Our target was a nucleoid-associated regulatory protein of the Hha/YmoA family, from Enterobacterales. Its sequence: MAEEKTKIEYVMQLRRCQKRETFDTVVASMKEKLSGAELFKFLSAVDHRMAELATGKYYDKVPKEVWRLVK

We began with this 80-residue minibinder: MRRIRRMIRRLARLLRSPRMRRRARRHARRATENPGAAQLAVLIGRARVSPEALMRIAGLDEDELEHHLERALEILRELA

In silico complex, binder last:
Amino acid sequence: MAEEKTKIEYVMQLRRCQKRETFDTVVASMKEKLSGAELFKFLSAVDHRMAELATGKYYDKVPKEVWRLVK
Amino acid sequence: MRRIRRMIRRLARLLRSPRMRRRARRHARRATENPGAAQLAVLIGRARVSPEALMRIAGLDEDELEHHLERALEILRELA
């Protein structure tokens, strides 16, 4: 049975990636492993983590003005 | 919440096209920018979904859902 995680748990996992190559590898691996609702949850966490990287800050809730910075 | 519902309806209208749904799926497989938003377009093309369900599924607040919807619309416009 596949393990389910919260979005923030996925964000915390992604925070541990030290290099962009590691981050990209984890994302690609999870895209193959996950499906349906869990995949959407994980990929939403990827967008959250990218907002953190763009601003150099960790967030529990990404501020609205920060979302304008994510592409 | 009215803006969110409006954006969902706009996405659903664009995604009535099987060609657009195929393009959205192909884009989502390759997406490196905004993969969450790309996947949202895939989900909306597949089934009728409510804002509340989307927020519950992915643990999103309204601001985050609004952002994902805005980006999904931009993605589909570029794919058109």
């Amino acid at each position: 049975m596949a393990e389910e995680k919260t979005k923030i748990e996925y964000v915390m996992q992604l925070r541990r990636c030290q290099k962009r190559e590691t981050f990209d590898t984890v994302v690609a691996s999870m895209k193959e492993k996950l499906s349906g609702a869990e995949l959407f949850k994980f990929l939403s966490a990827v967008d959250h983590r990218m907002a953190e990287l763009a601003t150099g800050k960790y967030y529990d809730k990404v501020p609205k003005e920060v979302w304008r910075l994510v592409k | 919440m009215r803006r969110i519902r409006r954006m969902i309806r706009r996405l659903a209208r664009l995604l009535r096209s099987p060609r657009m749904r195929r393009r959205a799926r192909r884009h989502a497989r390759r997406a490196t920018e905004n993969p969450g938003a790309a996947q949202l377009a895939v989900l909306i093309g597949r089934a009728r979904v409510s804002p509340e369900a989307l927020m519950r599924i992915a643990g999103l607040d309204e601001d985050e859902l609004e952002h994902h919807l805005e980006r999904a619309l931009e993605i589909l416009r570029e794919l058109a």

The site was mostly helical. The target offered a hydrophobic patch around F40 and L43, polar S44 and acidic D47 beside it, and W67 and several lysines further out.

Every structure and outcome here was computed rather than measured, with each effect derived by comparing predicted interfaces. A script made each candidate from the best design so far, the incumbent. Residues are the binder's unless I call them the target's.

## Candidate 1

We start with L60→Q and H68→Y. Loop residue L60 had rested on target F40, and H68, in helix 5, on target D47. The variant was a worse predicted binder than the starting design. Y68 hydrogen-bonded to target D47, but Q60 only grazed the target, and backbone hydrogen bonds to target D47 and K7 disappeared. Neither substitution could be blamed alone.

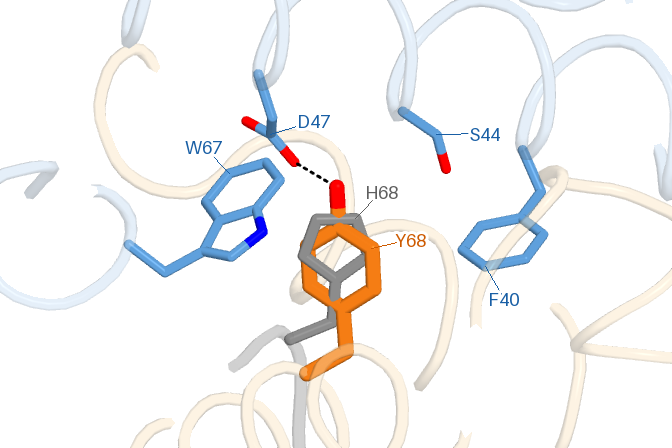
H68→Y near target F40, S44, D47 and W67, with the old side chain gray, the new orange and target residues blue. These views use one predicted model apiece and draw its polar contacts as dashes; a bond that most other predictions lack is treated as absent in the text.

## Candidate 2

T32→A and D61→E both fell in loops. T32 had brushed target M50, while D61 had formed a salt bridge with target K61. With these substitutions, affinity was expected to drop sharply. E61 still touched that lysine without the bridge, and backbone bonds to target K31 and D47 were lost. Perhaps the longer acid misplaced its charge, though A32 may have contributed.

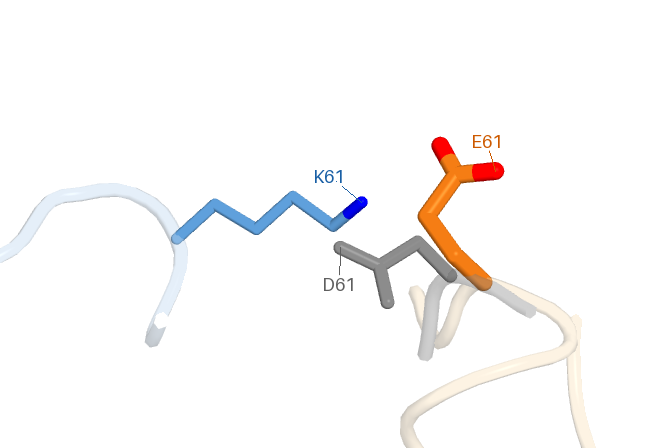
D61→E beside target K61.

## Candidate 3

A28→D changed a helix 2 residue whose backbone bonded to target K31, and L60→S replaced the leucine against target F40. Together they left the binder weaker in the prediction. Both D28 and A31 lacked the former bonds to target K31, and S60 merely skimmed target K7. The aspartate may have disturbed the end of its helix.

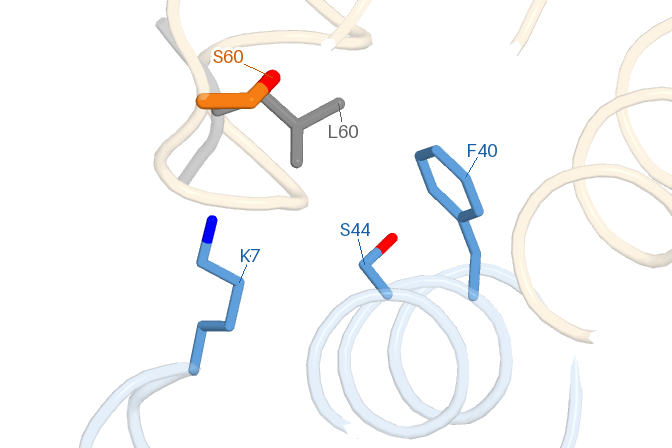
L60→S with target K7, F40 and S44.

## Candidate 4

A53→T altered a helix 4 position with no lasting target contact. This variant was a better predicted binder than the incumbent, and replaced it. T53 made no steady contact either, but H68 now leaned on target F40 and hydrogen-bonded to target S44. The effect was presumably indirect, perhaps a shift in how the binder's helices packed.

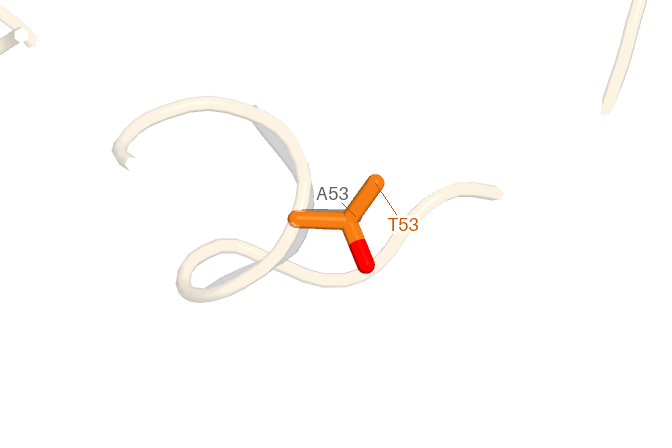
A53→T, with no target residue close enough to draw.

## Candidate 5

With T53 carried forward, we come to N34→A and I57→Q. Loop residue N34 had lightly touched target D47 and K71; I57, in helix 4, had covered target A37 and F40. Affinity was predicted to stay about level, so the incumbent remained. Q57 kept only target A37, while L54 reached target F40 and P35 reached target M50, possibly offsetting the contacts lost.

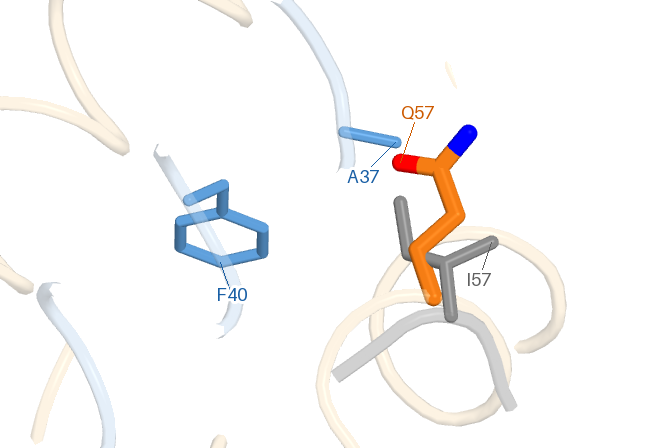
I57→Q beside target A37 and F40.

## Candidate 6

A28→Y put a ring where alanine had held target K31 through its backbone. It left a much weaker predicted binder. Y28 kept that bond and pressed against target K31 and L43, but A31 lost its bond to the lysine, and H68 let go of target F40 and S44. The extra bulk probably displaced more useful contacts than it made.

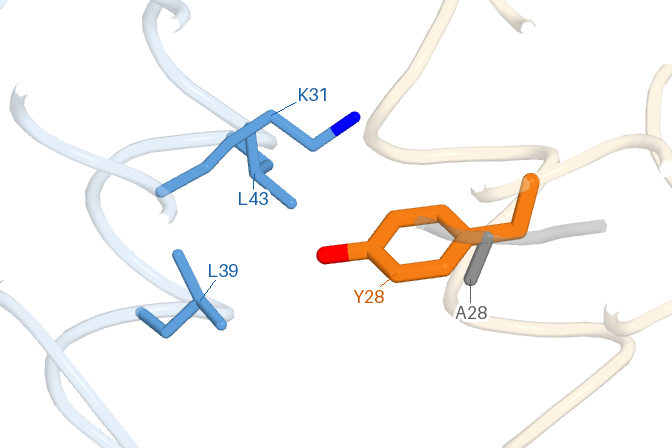
A28→Y with target K31, L39 and L43.

## Candidate 7

Next came R29→H in helix 2 and G36→V in helix 3, where the backbone had bonded to target K31 and D47, respectively. The variant was modelled as a far worse binder than the incumbent. Both bonds survived, and V36 met target F40, L43, S44 and D47, yet A37 and Q39 lost contacts. Valine may have crowded a close approach, though it was not tested alone.

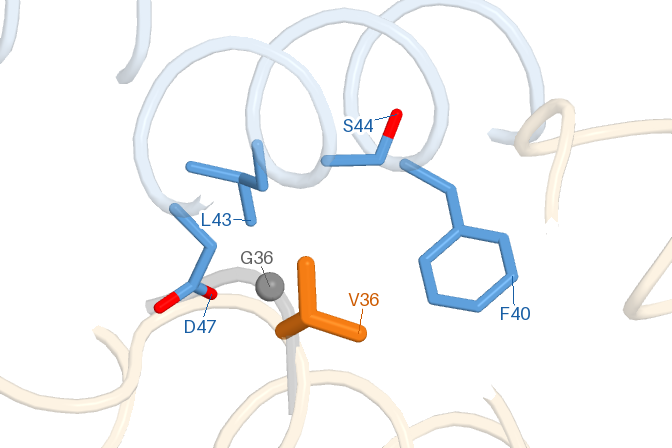
G36→V among target F40, L43, S44 and D47.

## Candidate 8

L43→F changed a helix 3 residue lying on target F40. E64→R, in helix 5, reversed a charge that had paired with target K7 alongside target W67. Predicted affinity fell steeply. No reliable binding arrangement emerged, so repulsion from the lysine and crowding by the new ring remained only guesses.

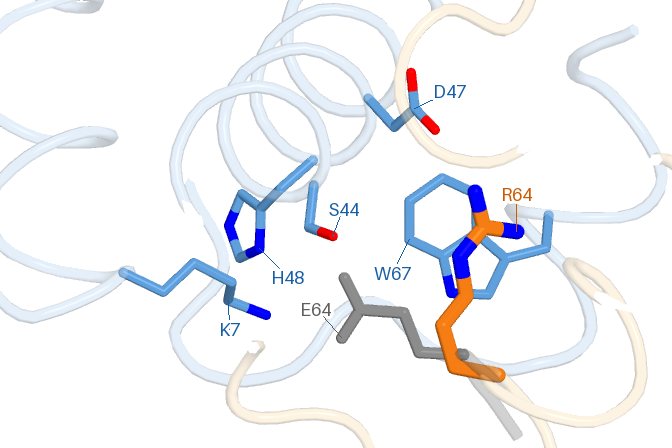
E64→R with target K7, S44, D47, H48 and W67.

## Candidate 9

Now take L40→H and D63→T. L40, in helix 3, had sat against target F40, and D63, in helix 5, against target K64. The pair left the binder far weaker by computation. T63 preserved its contact, whereas H40 found no steady partner and helix 3 lost packing against target L39 and L43. Polar histidine on a hydrophobic face seemed the likelier cause.

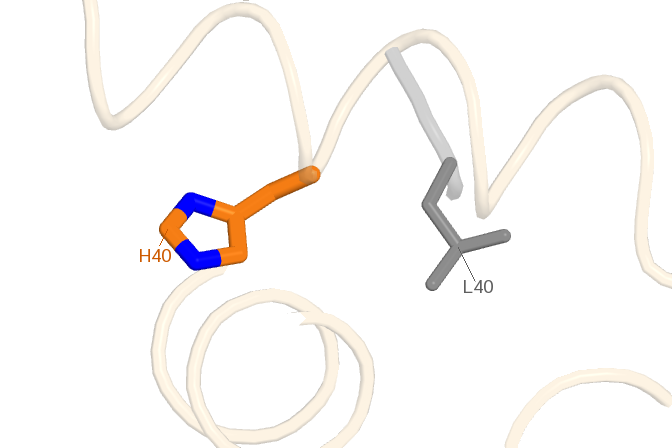
L40→H, with the old binder laid onto the new pose and no target residue near enough to draw.

## Candidate 10

A37→Y came with D63→V. The backbone of A37, early in helix 3, had bonded to target D47, and D63 had touched target K64. This was a far worse predicted binder than the incumbent. It could not be placed on the target with confidence. Tyrosine may have been too large, or the lost negative charge may have mattered near the target's lysines.

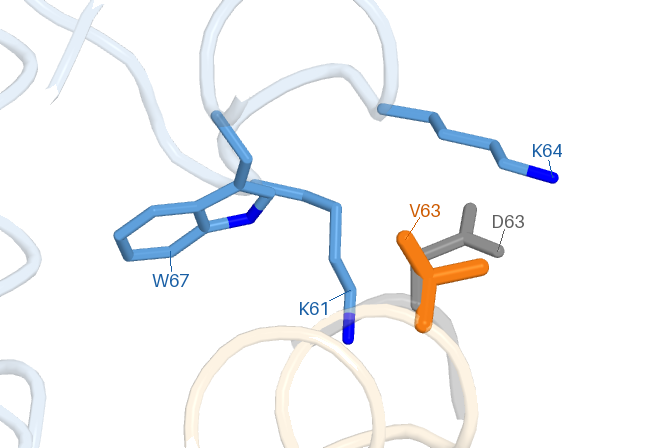
D63→V near target K61, K64 and W67.

## Candidate 11

A37→E alone changed that same backbone partner of target D47. With glutamate there, affinity was expected to decrease greatly. The hydrogen bond persisted, but the two acids now sat close together, and contacts with target K31, F40 and K41 were lost elsewhere. Charge repulsion was the natural inference, perhaps compounded by size.

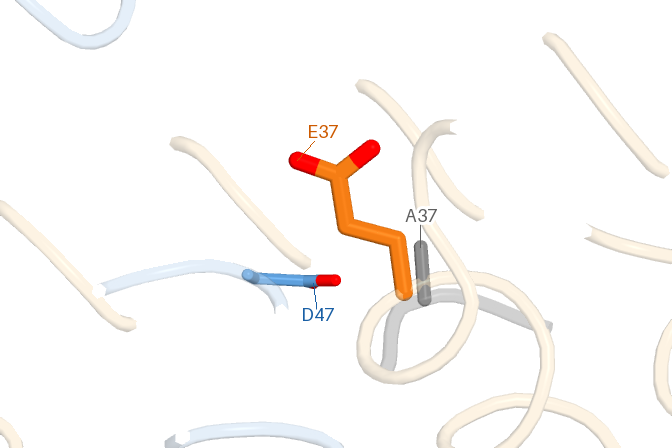
A37→E beside target D47.

## Candidate 12

R30→G removed a helix 2 side chain at a position that only grazed target K31. It left a roughly equal predicted binder and was not kept. G30 grazed the same lysine and no other contact changed, suggesting that the arginine contributed little.

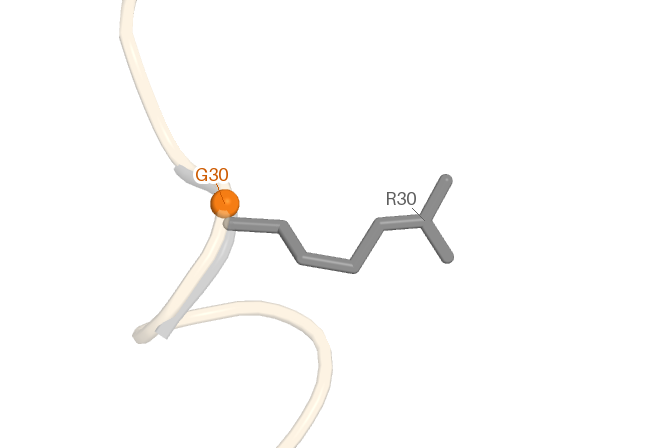
R30→G, with no target residue within drawing distance.

## Candidate 13

G36→Y and E64→Y replaced the glycine bonded to target D47 and the glutamate engaging target K7 and W67. The variant was computed to bind far worse than the incumbent. Its position on the target was too uncertain to read contacts. Bulk at position 36 and the missing acid at 64 were both plausible causes.

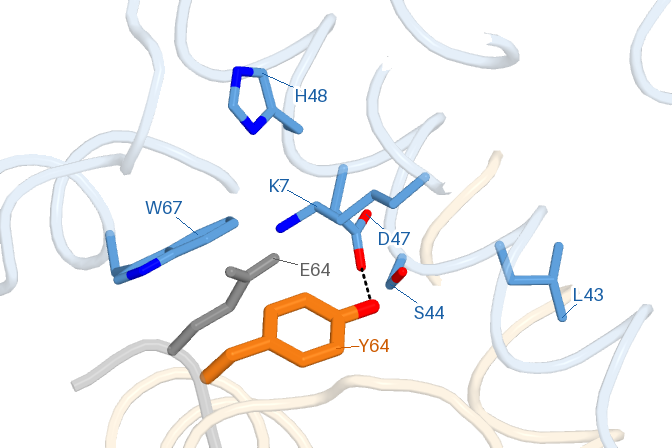
E64→Y with target residues including K7, D47 and W67.

## Candidate 14

H68→T shortened the residue that lay against target F40 and D47 and hydrogen-bonded to target S44. Affinity was predicted to stay roughly put, and the incumbent stood. T68 had no persistent contact, while R71 reached target K71. Either that compensated, or the histidine mattered less than its contacts suggested.

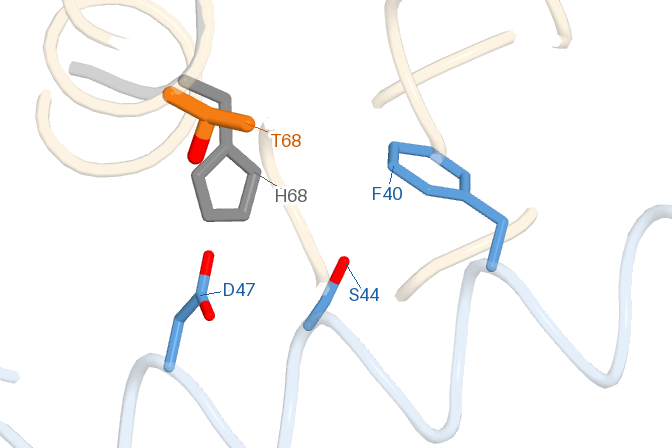
H68→T near target F40, S44 and D47.

## Candidate 15

Consider R30→P and L60→I. R30 had skimmed target K31, and L60 had rested on target F40. These left the modelled binder much weaker. I60 touched target K7 instead, P30 had no stable partner, and A28 and A31 lost their backbone bonds to target K31. Since glycine had been tolerated at 30, distortion of the helix by proline was a reasonable suspect, though unproven.

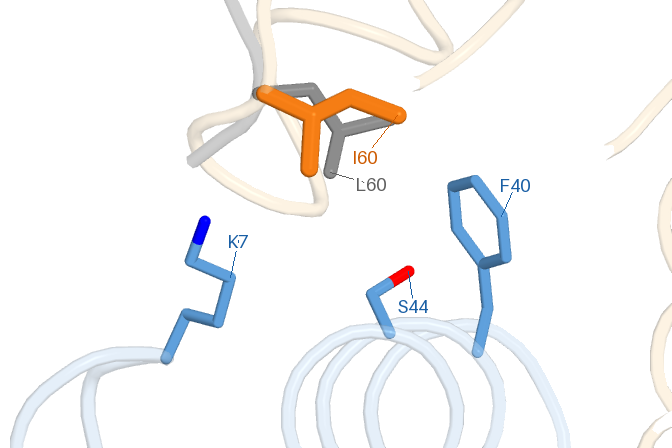
L60→I with target K7, F40 and S44.

## Candidate 16

L60→V again replaced the leucine on target F40, while E78→R changed a helix 5 residue without steady target contact. The variant was a better predicted binder and became the incumbent. V60 only brushed target K7 and S44, and R78 stayed unengaged. P35 gained contact with target D47 and R71 with target K71, although A37 lost its backbone bond. These contacts did not clearly explain the gain or identify the substitution responsible.

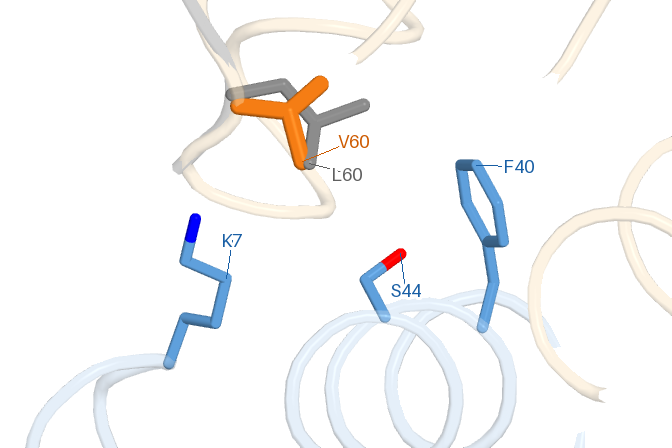
L60→V with target K7, F40 and S44.

## Candidate 17

On the incumbent carrying T53, V60 and R78 came A28→Y and V60→Y. A28 had bonded to target K31; V60 had lightly touched target K7 and S44. Expected affinity decreased sharply. Y60 hydrogen-bonded to target S44, but Y28 again pressed on target K31 and L43, and A31 again lost its bond. Y28 had been harmful alone, so it may have sufficed here.

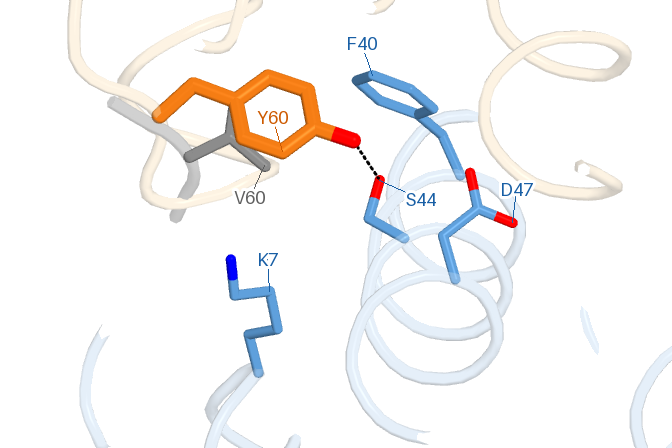
V60→Y with target K7, F40, S44 and D47.

## Candidate 18

R29→K and the loop substitution E33→N changed residues in glancing contact with target K31 and M50, respectively. They left an about equally good predicted binder and were not adopted. K29 still brushed the lysine, and N33 had no consistent partner. Both side chains appeared peripheral.

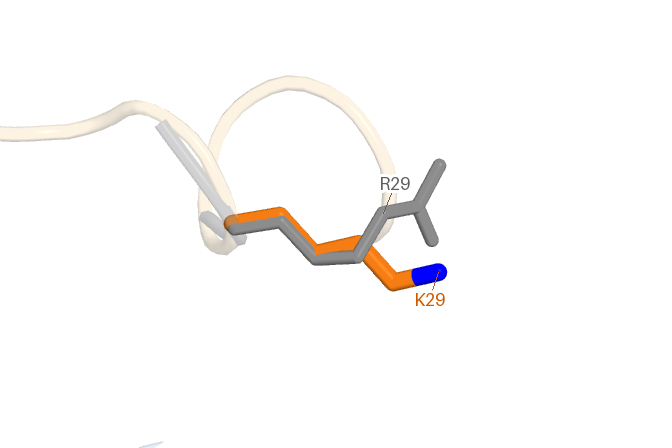
R29→K, with no target residue close enough to show.

## Candidate 19

Here E33→N accompanied G36→D. E33 had grazed target M50, and the G36 backbone had bonded to target D47. The variant was a far worse predicted binder than the incumbent. The binder shifted: D36 formed a salt bridge with target K31, N33 hydrogen-bonded to target R20, and Q39 and I57 left target F40. Because N33 had been tolerated alongside K29, the likelier cause was an acid too close to target D47.

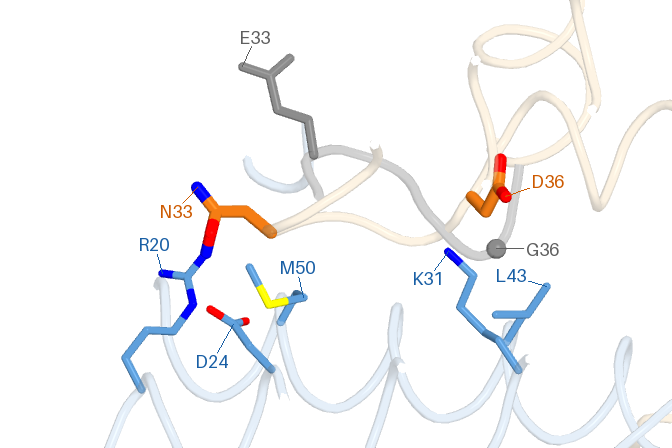
G36→D and E33→N with target R20, D24, K31, L43 and M50, the old binder laid onto the new pose.

## What the predictions favored

The overall best was candidate 16, carrying A53→T, L60→V and E78→R. Its interface was modelled with confidence, and it was predicted to bind far better than the start. Its sequence: MRRIRRMIRRLARLLRSPRMRRRARRHARRATENPGAAQLAVLIGRARVSPETLMRIAGVDEDELEHHLERALEILRRLA

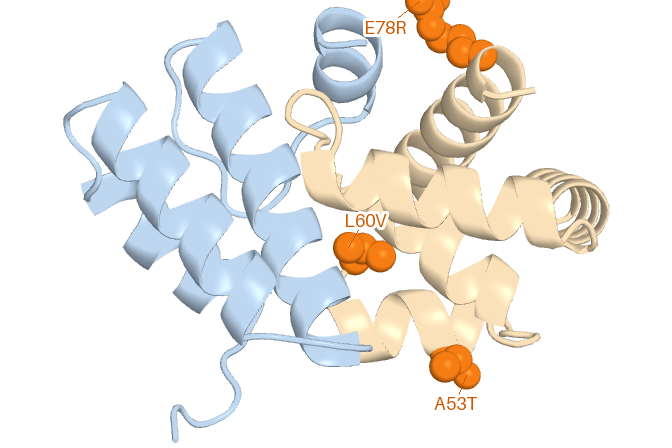
The final complex, with the target pale blue, the binder pale orange and side chains differing from the start as orange spheres.

So what did this target want? The predictions favored nonpolar side chains around target F40, supplied by L40, L43, I57 and A58, with P35 and Q39 covering the adjoining patch. They favored small residues where the backbone approached closely: G36 and A37 near target D47, and A28 and A31 near target K31. Acidic D61, D63 and E64 complemented target K61 and K7, while E64 and H67 lay against target W67.

The gains came from positions with little or no final contact: threonine at 53, and valine at 60 together with arginine at 78. Position 68 tolerated threonine despite losing its contacts.

The predictions argued against tyrosine at 28 and glutamate at 37. Less directly, through paired substitutions, they argued against enlarging G36, making position 40 polar, placing proline at 30 or removing the acid at 64. Above all, they favored keeping the close backbone fit over adding bulky side chains, even when those made new contacts.